# Nanobody design against a Tindallia anti-sigma factor antagonist

This site posed a problem of mixed chemistry. On the helices of the target, an anti-sigma factor antagonist from Tindallia, the hydrophobic and aromatic L27, Y31, I64 and Y67 lay among the polar N24, acidic D35 and basic R66 and K70. A binder had to cover greasy surface without stranding the polar groups around it. All structures and binding effects here were inferred by computation, not observed in experiments.

Target: MNYEIQNGVLTFKFQYNPTASNINEFLKYMYQIIDTKEIYDEVVMDFSEVQYVDSTGITFLIGIYRYLSKMKKSFRIINARKEIVDLFEIVNMTNLFQVNY

Starting nanobody: QVQLQESGGGLVQAGGSLRLSCAASGSIYFLILMGWYRQAPGKQRELVAHSTRRGRIKYADSVKGRFTISRDNAKNTVYLQMNSLKPEDTAVYYCNALDFGRSGALEDYWGQGTQVTVSS

Modelled complex:
Amino acid sequence: MNYEIQNGVLTFKFQYNPTASNINEFLKYMYQIIDTKEIYDEVVMDFSEVQYVDSTGITFLIGIYRYLSKMKKSFRIINARKEIVDLFEIVNMTNLFQVNY
Amino acid sequence: QVQLQESGGGLVQAGGSLRLSCAASGSIYFLILMGWYRQAPGKQRELVAHSTRRGRIKYADSVKGRFTISRDNAKNTVYLQMNSLKPEDTAVYYCNALDFGRSGALEDYWGQGTQVTVSS
């Protein structure tokens, strides 16, 4: 997973599927970056290389959204496959944060 | 489940000091945020101070310079040193903790609250 900060936007590019098998490594990496960097007001998750998200991955992403909201930062997902966008719509998460193609 | 155990509340005269403690126990995985809120009668619960695991701290403007939050990550404990207390600090003080559980879910926990009463 790589990150960049540009124009107040912290972008994480996922190189692995967010699943139960790797969510703890994502948590440790992302939390360190989110808590250390201060010059951003939005977090973007780039899903261009993500093909699958399991229920643990969804729960984690909701958790990140809730944490960022408490810190007054916005959250969205970009470059998601149709199957992933549909999954977030089915679980009714698109009313919490944007999930875009 | 995570339990929060608060201590240190009580009655004190204006200008005095109190130190609150809150220890987290139970099925703790990754405490990312610990802090203190307070609620006076007829008012909404408001943030007093919080500390992230890496020590980023925020205070309410009304307590800056008088209150100090500190955190012992090894003991999963947060402290609030309250100096120069004023009658307007009278409230129930609640410990709050956010833990990312082993399932990846963000869990929000609250203590029972401890009364702080500051007499004039």

Residues were numbered sequentially along each chain, not by an antibody scheme. Every swap was made in the nanobody, on the running best, which began as the starting design.

## 1. L106M

L106M was predicted to be severely damaging. In CDR3, L106 had packed against target G63, R66 and Y67 and formed a backbone hydrogen bond to R66. With methionine, no reliable pose emerged. Both side chains are hydrophobic, so leucine's compact, branched shape may have mattered beside the small target G63.

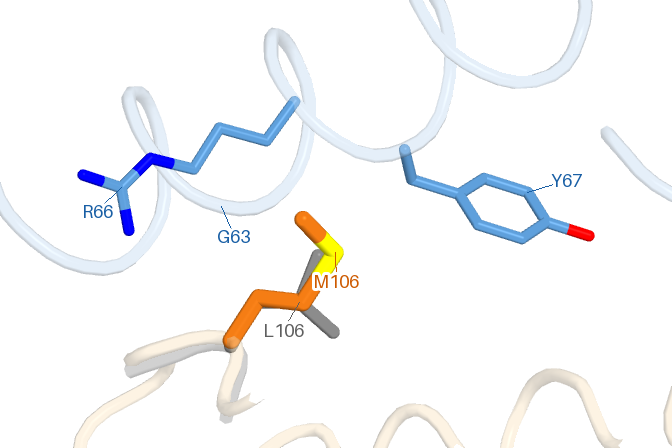
L106M with target G63, R66 and Y67, showing the old side chain in gray, the new one in orange and target residues in blue. These views use one predicted model apiece and draw its polar contacts as dashes; some don't hold up in repeat predictions, and the text doesn't count them.

## 2. D108L

D108L underperformed badly in silico. D108 in CDR3 had only grazed target R66 and K70, yet the variant could not be docked with confidence. Such light contact explained little, though a short acidic side chain may have suited those basic neighbors.

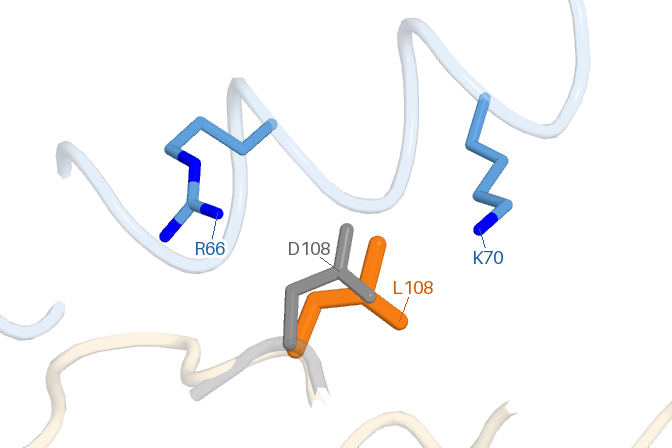
D108L, overlaid on the earlier design's pose, with target R66 and K70.

## 3. L98F and G104L

L98F with G104L was computed to be highly unfavorable. Within CDR3, L98 had rested on target K70, while G104 had skimmed target T59 and F60. Both swaps added bulk, and either might have crowded the loop, but the pose was too uncertain to tell.

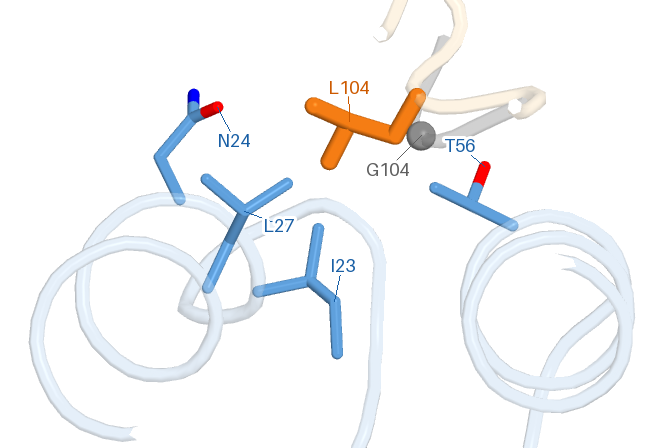
G104L with target I23, N24, L27 and T56.

## 4. R54D and D108E

By the score, R54D with D108E was far inferior. R54 in CDR2 had lain against target Q32, and D108 at the fringe of target R66 and K70. No dependable pose remained. Aspartate at 54 may have been repelled by target D35, or the longer glutamate may have misplaced the charge at 108.

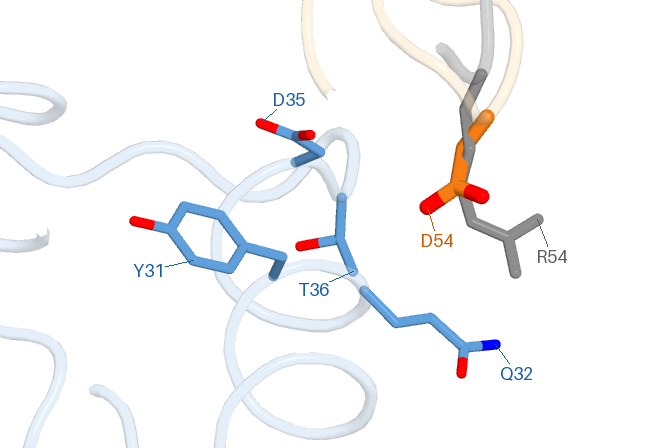
R54D with target Y31, Q32, D35 and T36.

## 5. F30E and L98T

The pairing of F30E and L98T was predicted to be very damaging, leaving the binding mode unresolved. F30 in CDR1 had covered target L27 and Y31, and L98 had leaned on target K70. Putting a charge against hydrophobic surface was a plausible cost, as was shortening residue 98.

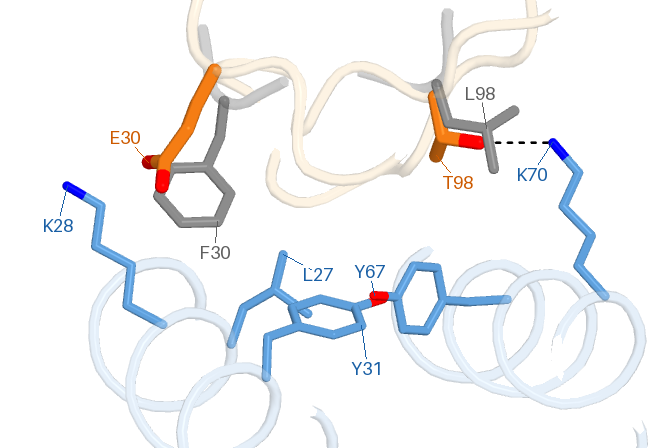
L98T and F30E with target L27, K28, Y31, Y67 and K70.

## 6. I32V and D108R

Together, I32V and D108R strongly underperformed in silico. I32 in CDR1 had packed on target Y31 and Y67, with a backbone hydrogen bond to Y31. Valine trimmed one carbon from that contact, while arginine at 108 put positive charge near target R66 and K70. Neither could be assessed without a trustworthy pose.

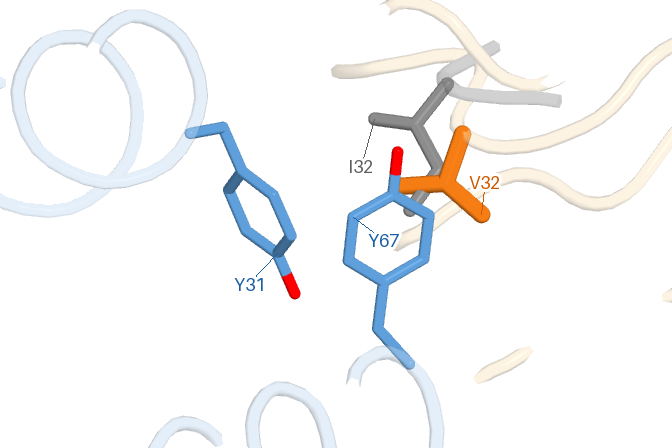
I32V with target Y31 and Y67.

## 7. I32V

I32V alone was computed to be favorable and became the running best. V32 kept the backbone hydrogen bond and the packing on both target tyrosines. Nanobody F30 gained contact with target K28, while nanobody L33 left target K70 and nanobody R56 lost its bond to the target T36 backbone.

The smaller side chain may have let CDR1 settle differently, though the contacts gave no clear reason for the gain. The result also implicated D108R in trial 6.

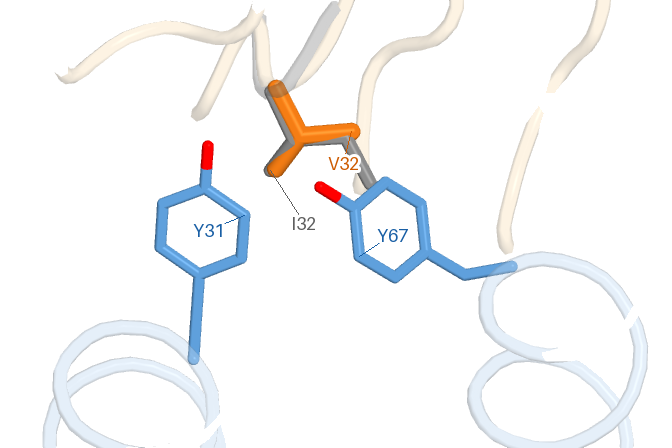
I32V beside target Y31 and Y67.

## 8. F100Y and G104A

F100Y with G104A was computed to be sharply unfavorable, with no credible pose. F100 in CDR3 had sat on target L27, G63 and I64, a nonpolar patch with little to offer a hydroxyl. G104 had brushed target I23, T59 and F60, and alanine may have restricted the loop there. The two effects were not separated.

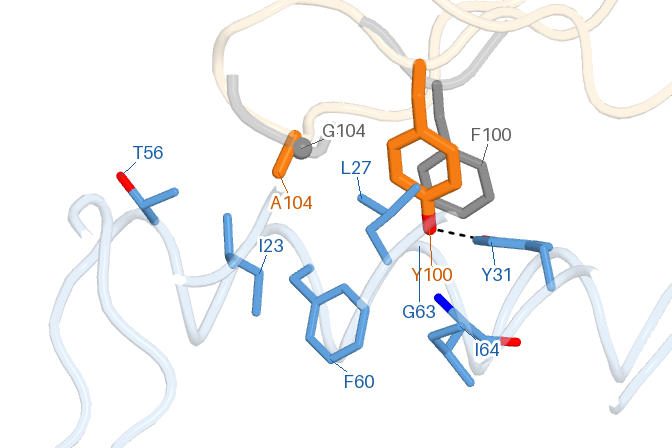
F100Y and G104A with target I23, L27, Y31, T56, F60, G63 and I64.

## 9. N96Y

N96Y was inferior by the score. Like the asparagine before it, this CDR3 tyrosine hydrogen-bonded to target K70, and it added packing there. However, the salt bridge that nanobody D108 made with K70 in the running best disappeared. The ring may have disturbed the lysine's surroundings more than its packing repaid.

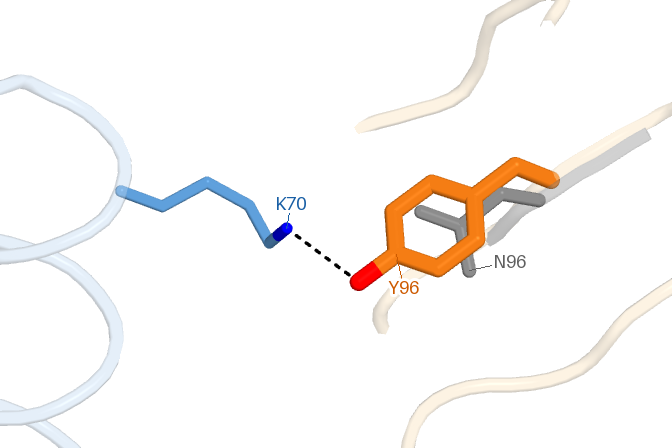
N96Y with target K70.

## 10. Y29R and L106N

Y29R combined with L106N was predicted to be heavily damaging. Y29 in CDR1 had lain on target N24, and L106 on target G63, R66 and Y67. The variant had no well-defined pose. Polar asparagine probably replaced leucine's packing poorly, although arginine near target K28 could also have contributed.

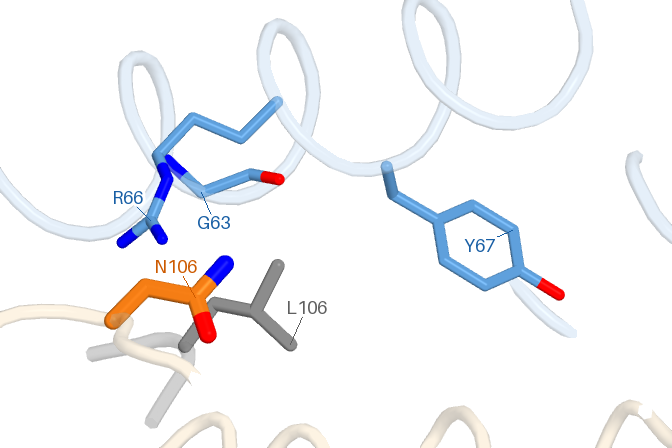
L106N with target G63, R66 and Y67.

## 11. R102L and L106H

In silico, R102L with L106H underperformed by a wide margin and could not be placed reliably. R102 in CDR3 had made only glancing contact with target N24. Histidine put a flat, polar ring where leucine had fitted against the target helix, making it the likelier, though unproven, cause.

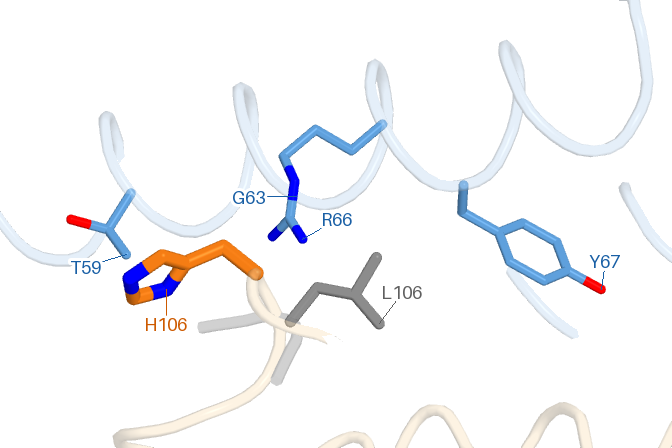
L106H, overlaid on the earlier design's pose, with target T59, G63, R66 and Y67.

## 12. A105I and L106Y

A105I with L106Y was far inferior by the score, and its pose was uncertain. A105 had scarcely reached target T59, and both swaps enlarged neighboring CDR3 residues. Methionine, asparagine, histidine and tyrosine at 106 had now all accompanied large losses, suggesting a need for leucine's shape, though only methionine was tested alone.

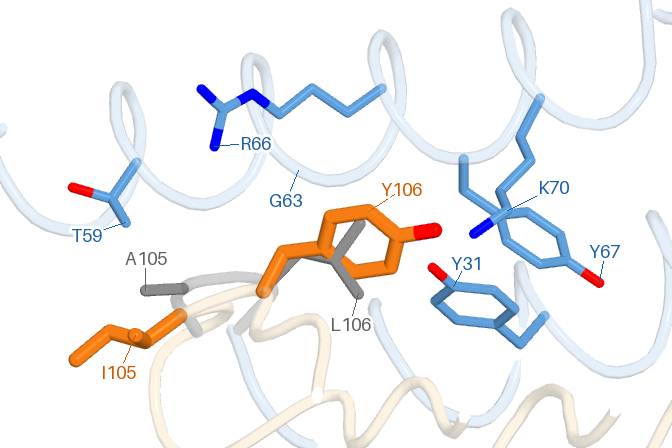
L106Y and A105I with target Y31, T59, G63, R66, Y67 and K70.

## 13. F30L and R54S

F30L with R54S was predicted to be highly advantageous, and both were carried forward. L30 preserved phenylalanine's packing on target L27, K28 and Y31. R54 had by then been lying against target D35 and T36, whereas S54 hydrogen-bonded to both the side chain and backbone of D35. A small hydroxyl can approach a carboxylate closely, which may have helped, but neither swap was tested alone.

Elsewhere, nanobody Y29 gained target K28, and nanobody L33 and R56 recovered the contacts lost in trial 7. Nanobody H50 left target M71, and the D108 salt bridge to target K70 vanished, so that bridge was apparently dispensable.

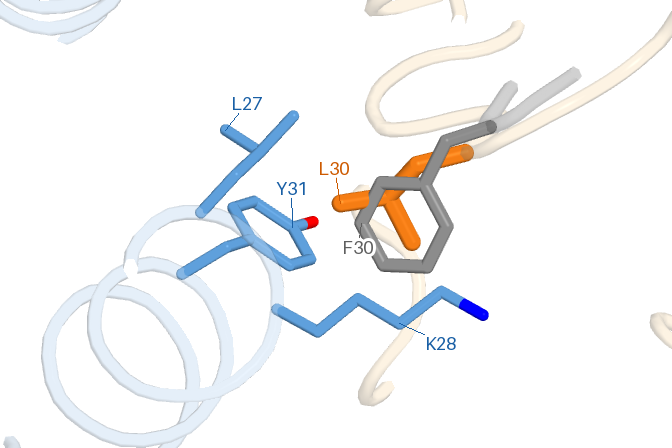
F30L with target L27, K28 and Y31.

## 14. Y29V and S54G

Y29V with S54G was computed to be very unfavorable. Y29 had packed on target N24 and K28, but valine made no lasting contact. Glycine kept only its backbone hydrogen bond to target D35. Nanobody R56 and R102 also lost hydrogen bonds to target T36 and N24, respectively. Both swaps removed interactions, so either could have been responsible.

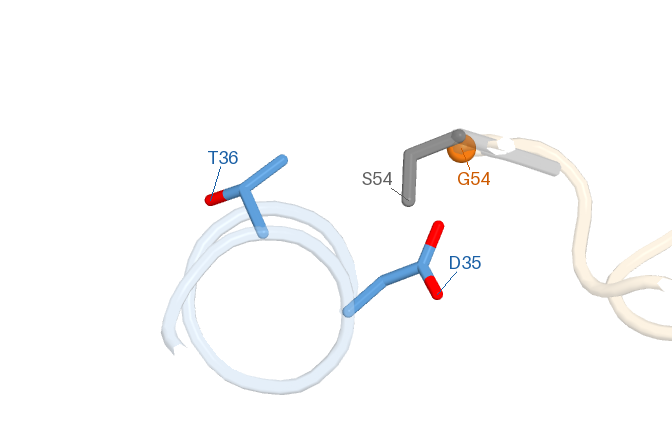
S54G with target D35 and T36.

## 15. S54D and S103G

S54D and S103G together greatly underperformed in silico. D54 kept a backbone hydrogen bond to target D35 but lost serine's other bonds and brought two negative charges together, a likely penalty. In CDR3, S103 had hardly contacted target T56, while G103 formed a backbone hydrogen bond to target N24.

Nanobody F100 gained target Y67, but nanobody L30 lost target K28, nanobody R102 lost its bond to N24, and nanobody R56 came near the like-charged target K73.

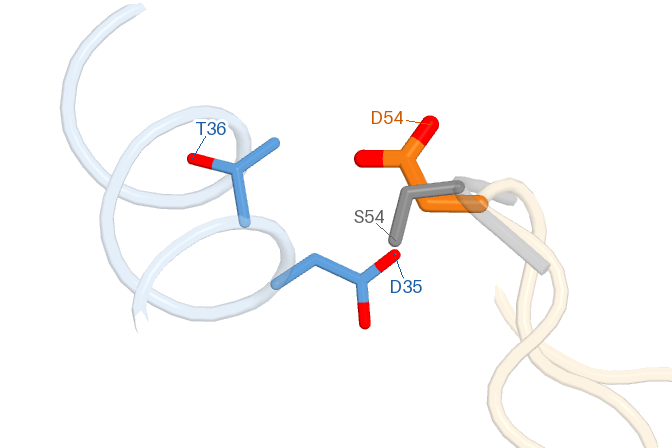
S54D with target D35 and T36.

## 16. Y29N and S103F

Y29N with S103F outperformed the running best in silico, and both were kept. N29 traded tyrosine's packing on target N24 and K28 for a hydrogen bond to N24, a natural pairing of amides. S103 had only skirted target T56, and F103 lightly touched target I23, T56 and T59. Nanobody R102 lost its backbone bond to N24. The new hydrogen bond or the extra nonpolar cover could have supplied the gain.

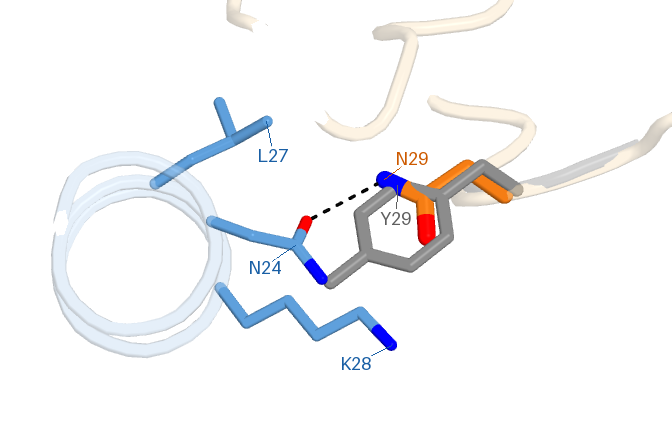
Y29N with target N24, L27 and K28.

## The resulting design

The overall best carried Y29N, F30L, I32V, R54S and S103F. It was far superior to the start by the score, and its interface was predicted with confidence.

Final nanobody: QVQLQESGGGLVQAGGSLRLSCAASGSINLLVLMGWYRQAPGKQRELVAHSTRSGRIKYADSVKGRFTISRDNAKNTVYLQMNSLKPEDTAVYYCNALDFGRFGALEDYWGQGTQVTVSS

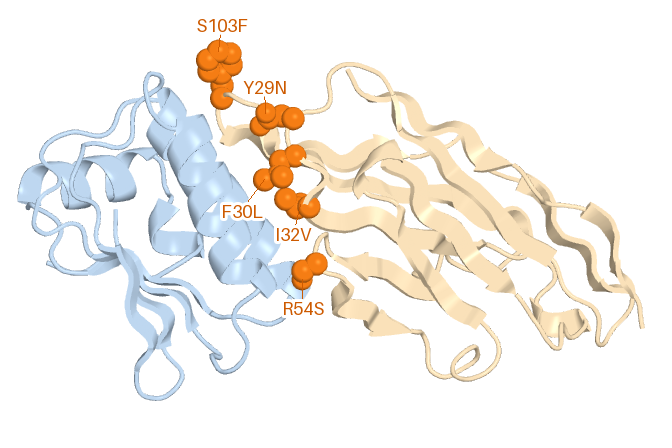
The whole final complex, with the target in pale blue, the nanobody in pale orange and side chains that differ from the start as orange spheres.

## What the target wanted

The predictions favored a closely fitted hydrophobic center. Nanobody L30 and V32 covered target Y31, with V32 also reaching Y67. Nanobody F100 lay on target L27, G63 and I64, and nanobody L106 on target G63, R66 and Y67. Single swaps supported valine over isoleucine at 32 and leucine over methionine at 106.

At the edges, the predictions favored hydrogen-bonding partners: nanobody N29 for target N24, nanobody T52 and S54 for target D35, and nanobody R56 for the target backbone from D35 to K37. Target K70 took packing from nanobody L33 and L98 and a hydrogen bond from framework Y37.

Changes to avoid, according to the predictions, were replacing nanobody L106 or D108 and putting tyrosine at 96. Paired swaps argued less firmly against an acid at 30 or 54, glycine at 54, a hydroxyl on F100, and added bulk at 98, 104 or 105.